User: The target is an ABC-type transport auxiliary lipoprotein component domain-containing protein from unclassified Candidatus Omnitrophota.

Target sequence: MEKHQFAKIQFLLLVLILSQTGCARIFGWDIHAPGILSEQFLQSTQALPQRIALYVPPDLFRYESRDRGSRTADPQTYHVGEAYGPMMVEAFQGAFDEFIFLETEPTEAIMRRYGIPYVVVIRIKEFQNRVTWRGHAIKIVTEAVTLDSHLEECGRFEATGISDAEKVFAKKGGPQVNLNAALENNILAMINYLQDALRTGTWPESQLTSGKVKP

Starting minibinder: MISDEDLRELLKTSGATVNLFRPDRESTHPEPVLINDLFAGDKVTEVKMLQSQFPVFKAYLRERYS

Here is the predicted structure of the unmutated complex.
Amino acid sequence: MEKHQFAKIQFLLLVLILSQTGCARIFGWDIHAPGILSEQFLQSTQALPQRIALYVPPDLFRYESRDRGSRTADPQTYHVGEAYGPMMVEAFQGAFDEFIFLETEPTEAIMRRYGIPYVVVIRIKEFQNRVTWRGHAIKIVTEAVTLDSHLEECGRFEATGISDAEKVFAKKGGPQVNLNAALENNILAMINYLQDALRTGTWPESQLTSGKVKP
Amino acid sequence: MISDEDLRELLKTSGATVNLFRPDRESTHPEPVLINDLFAGDKVTEVKMLQSQFPVFKAYLRERYS
Repeated sequence: MEKHQFAKIQFLLLVLILSQTGCARIFGWDIHAPGILSEQFLQSTQALPQRIALYVPPDLFRYESRDRGSRTADPQTYHVGEAYGPMMVEAFQGAFDEFIFLETEPTEAIMRRYGIPYVVVIRIKEFQNRVTWRGHAIKIVTEAVTLDSHLEECGRFEATGISDAEKVFAKKGGPQVNLNAALENNILAMINYLQDALRTGTWPESQLTSGKVKP
Repeated sequence: MISDEDLRELLKTSGATVNLFRPDRESTHPEPVLINDLFAGDKVTEVKMLQSQFPVFKAYLRERYS
């Protein structure tokens, strides 16, 4: 076997390795959360005897947040909606006895046909990622608008989910796990609000909350 | 009872816009109901599912909106 053949192969492998880091400096990294609600979350959520519908606008599933990078950090794109949407749908399925997921905007006709007393409409309001020497501090803010059977607003709640950088050192998984934790914390705050509001029949004004899920 | 594979295919091809989840004890089977009427001026197709079938639906959502 010729030494030139080995050298060519070694050179190509080196170029491929080096080009991987160069591409990240220009195009960035894609951050995908696992999209998992923890067993603790699922076991702690007791279903409310309530029929409810959820409408997640299609654009929410495609929500992204891009950090352009800096002198010390590569660009990063957080695929927030692709995890948040299905996680929220799963949370609703576990939190309410009769769950209806709408893939179309609610109408009074649909509410009447399926006997839906309430529909919740979700949107993402804000996403932040701060990179520190300790890791990634993630914050997500979402809004739920609850409409009655006549599509009149009953309540409006802004949920906040936070996951801080110190979890990178204490828990394996990096930014993907940190993203998932922030999403889960947001969803916990949302579910707690909705269940309490429906149980009591009162819709308190939105307050700043941290729906942090502790191991 | 519909298999997980058949349910996945149903979700992909039916164009369902209303997805109902009921407790497993109700013996409800998923059936597509094509309603081409005056509700939103569009077709409304419904799929009834058991809560235990949600993992199939979650996979469908991730594929559909990816």

All structures and effects discussed here are computed predictions, not measurements, and real binding may differ.

What do L20D and L61Y do to the binder?

Expert: Together they are predicted to impair binding severely. In the starting design, Leu20 on the binder's first strand rests against target Ile100 and Tyr114, while Leu61 on its second helix meets target Val89 and Phe101. The candidate cannot be placed reliably, so its new contacts are unknown. Aspartate may be costly beside nonpolar groups, and tyrosine may be too bulky, but their effects cannot be separated. The starting design remains the template, the best design so far and the basis for further mutations.

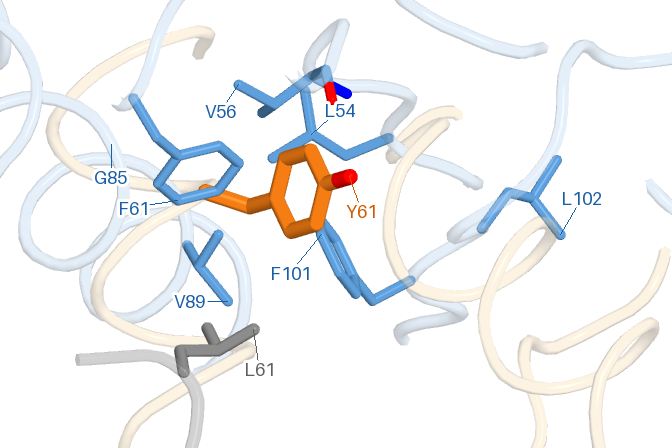
L61Y laid onto the template's pose, with the old side chain gray, the new one orange, and target residues including Val89 and Phe101 blue. These views use one predicted model apiece and draw its polar contacts as dashes; the text counts only contacts that most of the models share.

User: What about F21Y?

Expert: Predicted affinity decreases sharply. Binder Phe21, on the first strand, lies against target Phe99, and their backbones share a hydrogen bond. Tyr21 only grazes target Gln93, and the binder shifts. Its Leu61 gains contact with target Pro86, but its Thr17 loses a backbone bond to target Glu103, and its Val18 leaves target Leu102 and Tyr114. The added hydroxyl seems poorly tolerated, and the mutation is dropped.

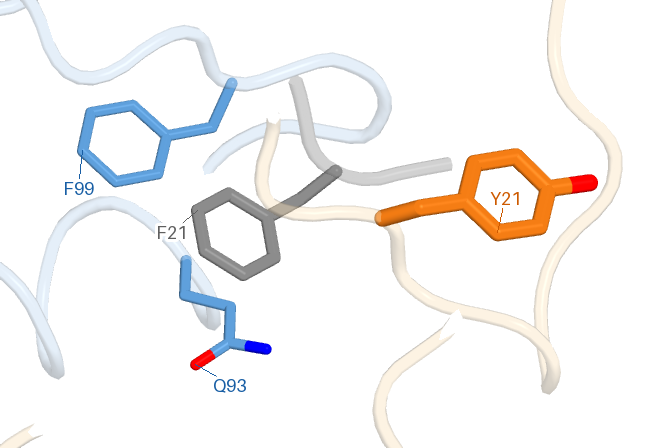
F21Y with target Gln93 and Phe99.

User: How does N19Y fare?

Expert: It is predicted to improve binding. Asn19, on the binder's first strand, hydrogen-bonds to target Glu103 and the backbone of target Phe101. Tyrosine keeps the backbone pairing and a bond to Glu103, and also packs against both residues. That extra ring surface may explain the gain.

Elsewhere, binder Tyr60 loses its bond to Glu103, while binder Leu61, Arg62 and Tyr65 pick up contacts with target Pro86, Ala33 and Arg62, respectively. This candidate becomes the template.

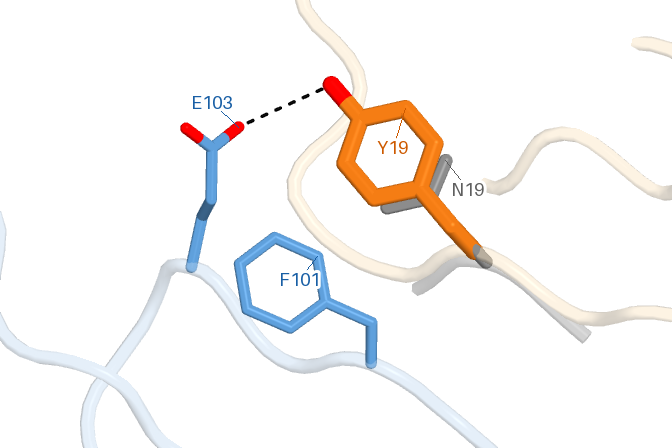
N19Y beside target Phe101 and Glu103.

User: What happens with L20K?

Expert: Predicted affinity is about the same. Like leucine, lysine lies against target Ile100 and Tyr114. Its long carbon chain can probably stand in for leucine while its charged tip reaches water. The template keeps Leu20.

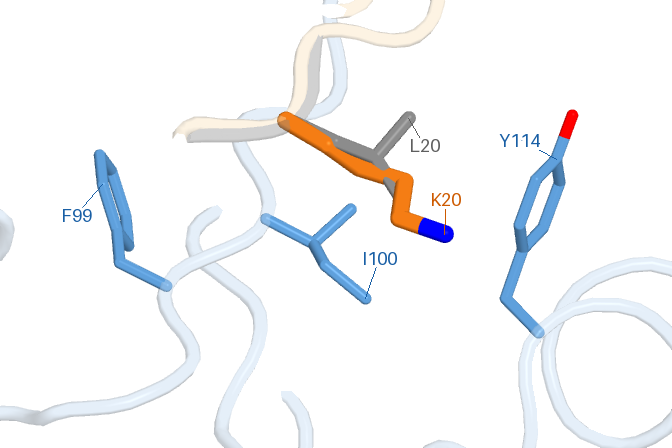
L20K with target Phe99, Ile100 and Tyr114.

User: And L20F together with F21Y?

Expert: A large decrease in affinity is predicted. The template's Leu20 touches target Ile100 and Tyr114, and its Phe21 touches target Phe99, but no dependable arrangement emerges for the candidate. F21Y was damaging alone in the starting design and could be enough to explain this, so little can be concluded about phenylalanine at position 20. Neither is kept.

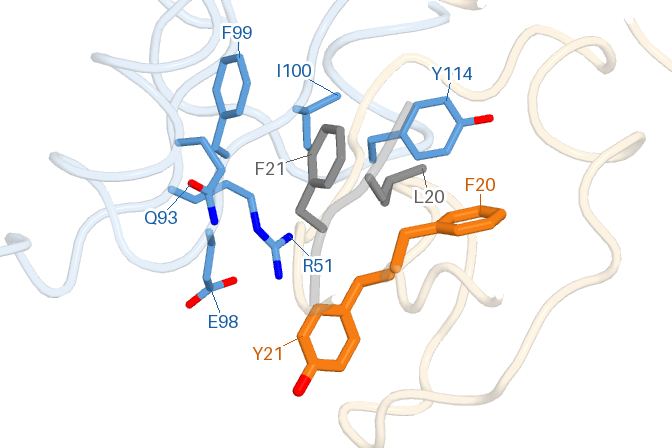
L20F and F21Y overlaid on the template's pose, near target Phe99, Ile100 and Tyr114.

User: What does R25K do?

Expert: It leaves predicted binding essentially unchanged. In this binder loop, neither arginine nor lysine makes a lasting contact with the target, and the positive charge is preserved. The template stays as it is.

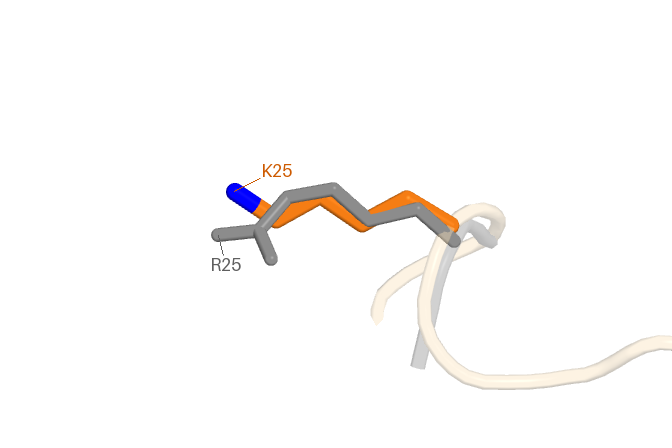
R25K, with no target residue near enough to be drawn.

User: How about A16Q with V18P?

Expert: The pair is predicted to impair binding greatly. Binder Ala16, in a loop, only brushes target Glu103, whereas Val18 on the first strand sits against target Leu102 and Tyr114. The candidate's placement is too uncertain to read contacts from. Proline lacks a backbone amide hydrogen and often distorts strands, which makes it a plausible cause, although glutamine may contribute. Both are discarded.

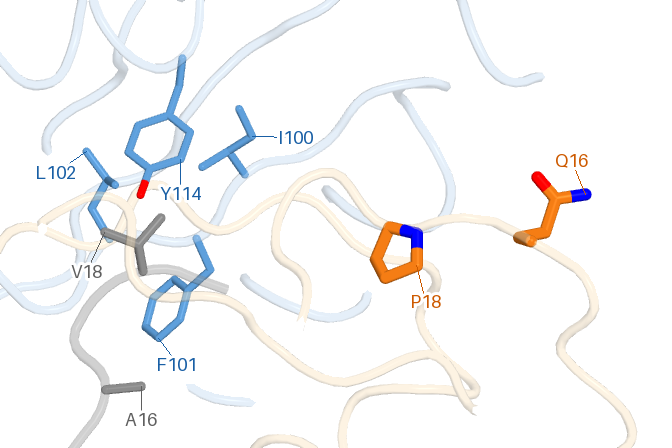
A16Q and V18P laid onto the template's pose, with target Ile100, Phe101, Leu102 and Tyr114.

User: What comes of F39H and R62F?

Expert: Predicted affinity decreases steeply. Phe39, on the binder's second strand, leans on target Arg113. Arg62, on its second helix, touches target Pro86 and hydrogen-bonds to the target backbone at Ala33, Pro34 and Glu82. The candidate has no well-defined position on the target. A phenylalanine side chain cannot donate those bonds, and histidine is smaller and more polar than the ring it replaces, so either mutation could be responsible. The template is unchanged.

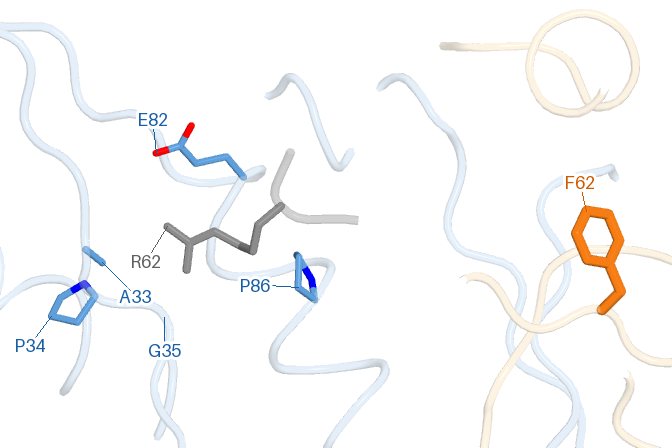
R62F overlaid on the template's pose, near target Ala33, Pro34, Glu82 and Pro86.

User: And F21E with F39Y?

Expert: This candidate is predicted to impair binding heavily. The template's Phe21 and Phe39 meet target Phe99 and Arg113, respectively, but where their replacements sit is unresolved. Glutamate would put a charge where an aromatic ring was packed, which is probably unfavorable. The share due to F39Y is unknown, and neither mutation carries forward.

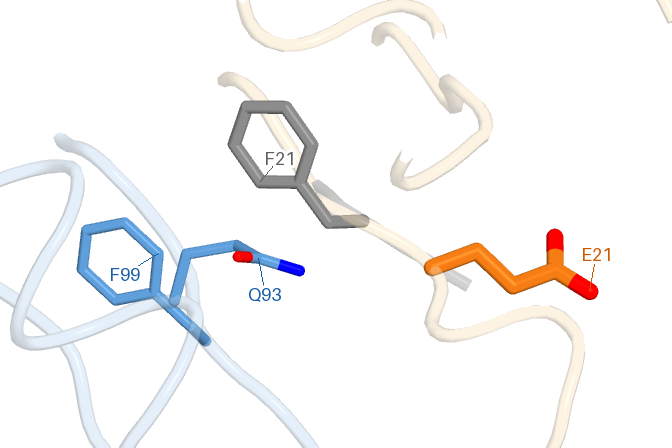
F21E with target Gln93 and Phe99.

User: What is the effect of R62K?

Expert: Little change in affinity is predicted. Lysine on the binder keeps the contact with target Pro86 and the hydrogen bond to the backbone of Pro34, while giving up those to Ala33 and Glu82. A long, positive hydrogen-bond donor appears sufficient here, even without arginine's full network. The template retains arginine.

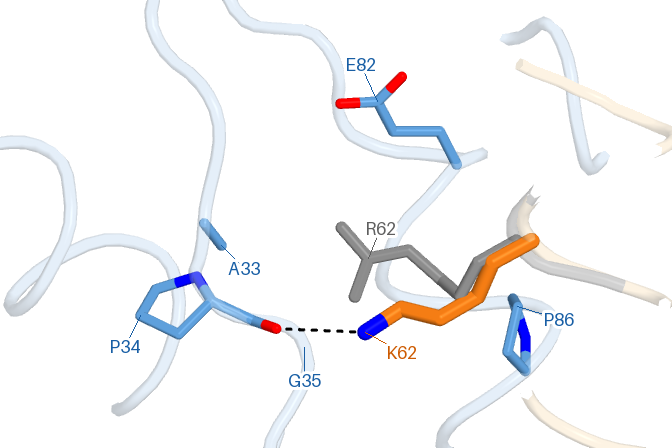
R62K among target Ala33, Pro34, Gly35, Glu82 and Pro86.

User: What does F21Y do alone, now that the template has Tyr19?

Expert: Again, predicted affinity decreases greatly. This time binder Tyr21 stays against target Phe99 and makes a backbone hydrogen bond with it, while binder Tyr65 loses contact with target Arg62. These modest differences do not explain so large a drop. Still, the mutation fares poorly in both backgrounds, and Phe21 stays.

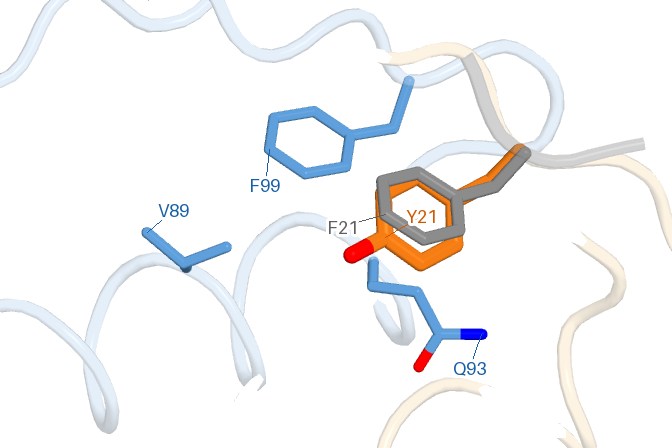
F21Y beside target Val89, Gln93 and Phe99.

User: How does Y65F compare?

Expert: Predicted affinity holds roughly steady. Tyr65, on the binder's second helix, nestles against target Pro58, Phe61 and Arg62 and hydrogen-bonds to target Glu103. Phenylalanine preserves the packing and loses the bond, suggesting that the ring matters more than the hydroxyl. The template keeps tyrosine.

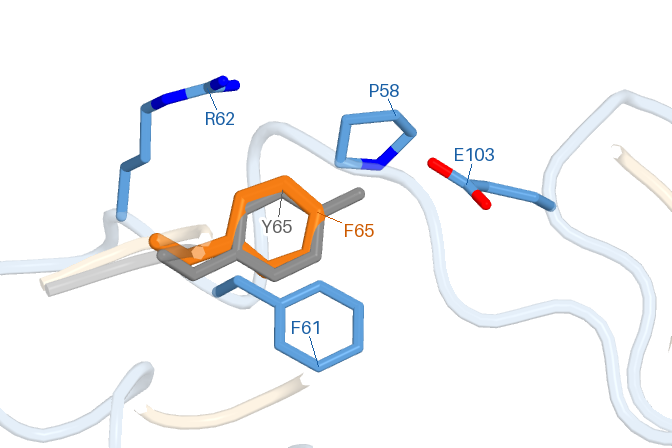
Y65F with target Pro58, Phe61, Arg62 and Glu103.

User: What about A16S plus F57L?

Expert: These mutations are predicted to impair binding substantially. Binder position 16 just skims target Glu103 with either side chain. On the second helix, Phe57 presses against target Phe101, which the shorter leucine hardly reaches, although binder Leu61 gains contact with target Phe61. Lost aromatic packing is the likelier explanation, but neither mutation is tested alone. Both are set aside.

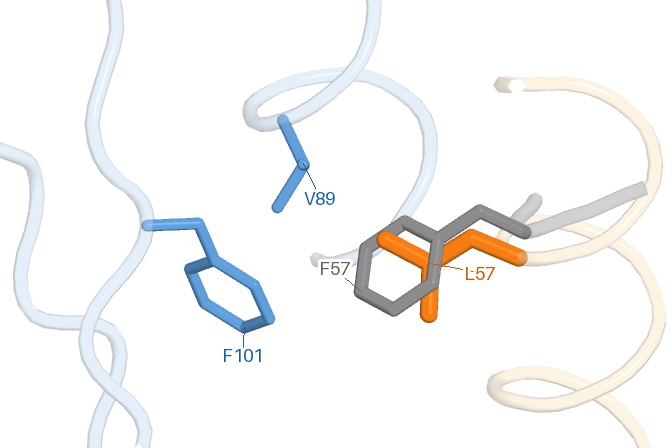
F57L near target Val89 and Phe101.

User: And F21I combined with R62L?

Expert: Predicted affinity decreases by a wide margin. No trustworthy complex emerges, so any explanation rests on the template's contacts. Branched isoleucine may not reproduce the fit of binder Phe21 against target Phe99, and leucine cannot supply the side-chain hydrogen bonds from binder Arg62 to the target backbone. Either loss could matter, and the template stands.

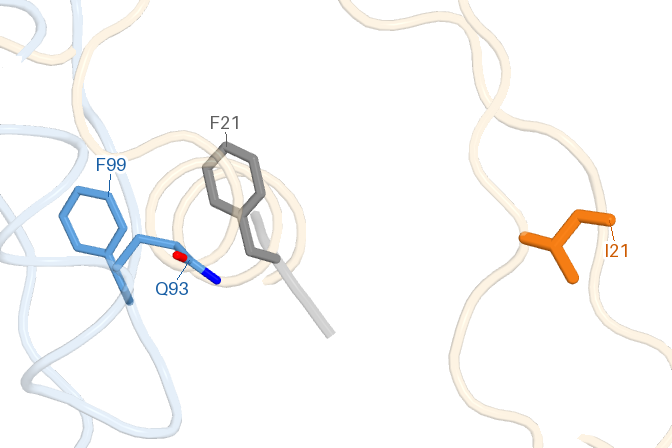
F21I laid onto the template's pose, with target Gln93 and Phe99.

User: What happens with R22K and N36L?

Expert: Together they are predicted to improve binding greatly. Arg22, on the template's first strand, has no persistent target contact, whereas Lys22 lies against target Glu98. Position 36, on the second strand, makes no consistent contact as either asparagine or leucine.

The interface also adjusts elsewhere. Binder Arg25 forms a salt bridge with target Asp97, binder Leu34 meets target Gln93, and binder Phe39 reaches target Tyr114, which loses its contacts with binder Leu20 and Glu46. The gain may come from this wider resettling, but it cannot be assigned to either mutation alone. The candidate becomes the template.

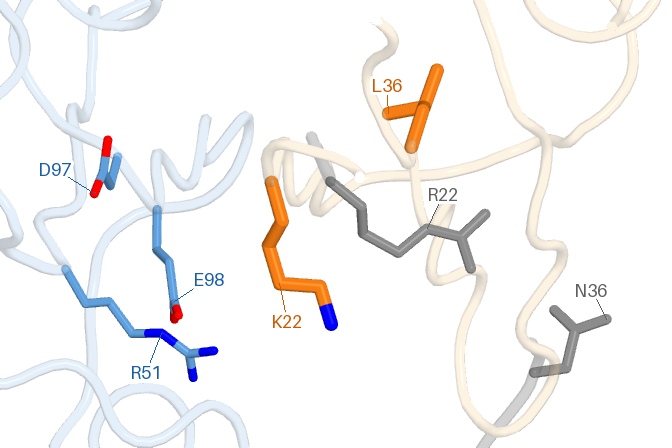
R22K and N36L, with target Arg51, Asp97 and Glu98.

User: Which design is best overall, and what does this target want from a binder?

Expert: The best carries N19Y, R22K and N36L. Its predicted affinity is far above that of the start, and its interface is modelled with confidence.

Final sequence: MISDEDLRELLKTSGATVYLFKPDRESTHPEPVLILDLFAGDKVTEVKMLQSQFPVFKAYLRERYS

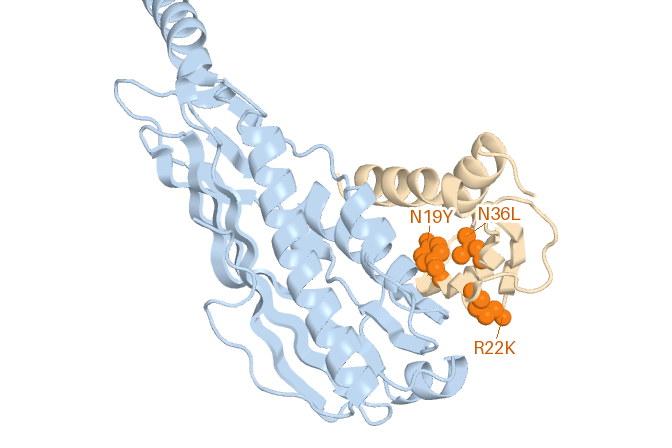
The whole final complex, with the target pale blue, the binder pale orange, and side chains that differ from the start as orange spheres.

The predictions favor a binder strand whose backbone pairs with the target at Glu103, Phe101 and Phe99, through binder positions 17, 19 and 21. Along it, they prefer tyrosine to asparagine at 19, combining packing with hydrogen bonding, and phenylalanine at 21. Valine at 18 covers target Leu102 and Tyr114, and position 20 accepts leucine or lysine. Lysine at 22 and leucine at 36 are favored as a pair. With them, binder Arg25 engages target Asp97, so its earlier tolerance of lysine may not carry over.

On the binder's second helix, the favored design sets nonpolar Phe54, Phe57 and Leu61 against the target patch around Val89 and Phe101. Its positive Lys58, Arg62 and Arg64 pair with target Glu90, Glu82 and Glu103, respectively, though positions 54, 58 and 64 are never varied. Position 62 takes arginine or lysine, and 65 takes tyrosine or phenylalanine.

The clearest thing to avoid, by these predictions, is tyrosine at binder position 21. With less certainty, because the mutations come in pairs, they also disfavor glutamate or isoleucine at 21, proline at 18, aspartate at 20, a smaller side chain at 57, a bulkier one at 61, and a nonpolar one at 62.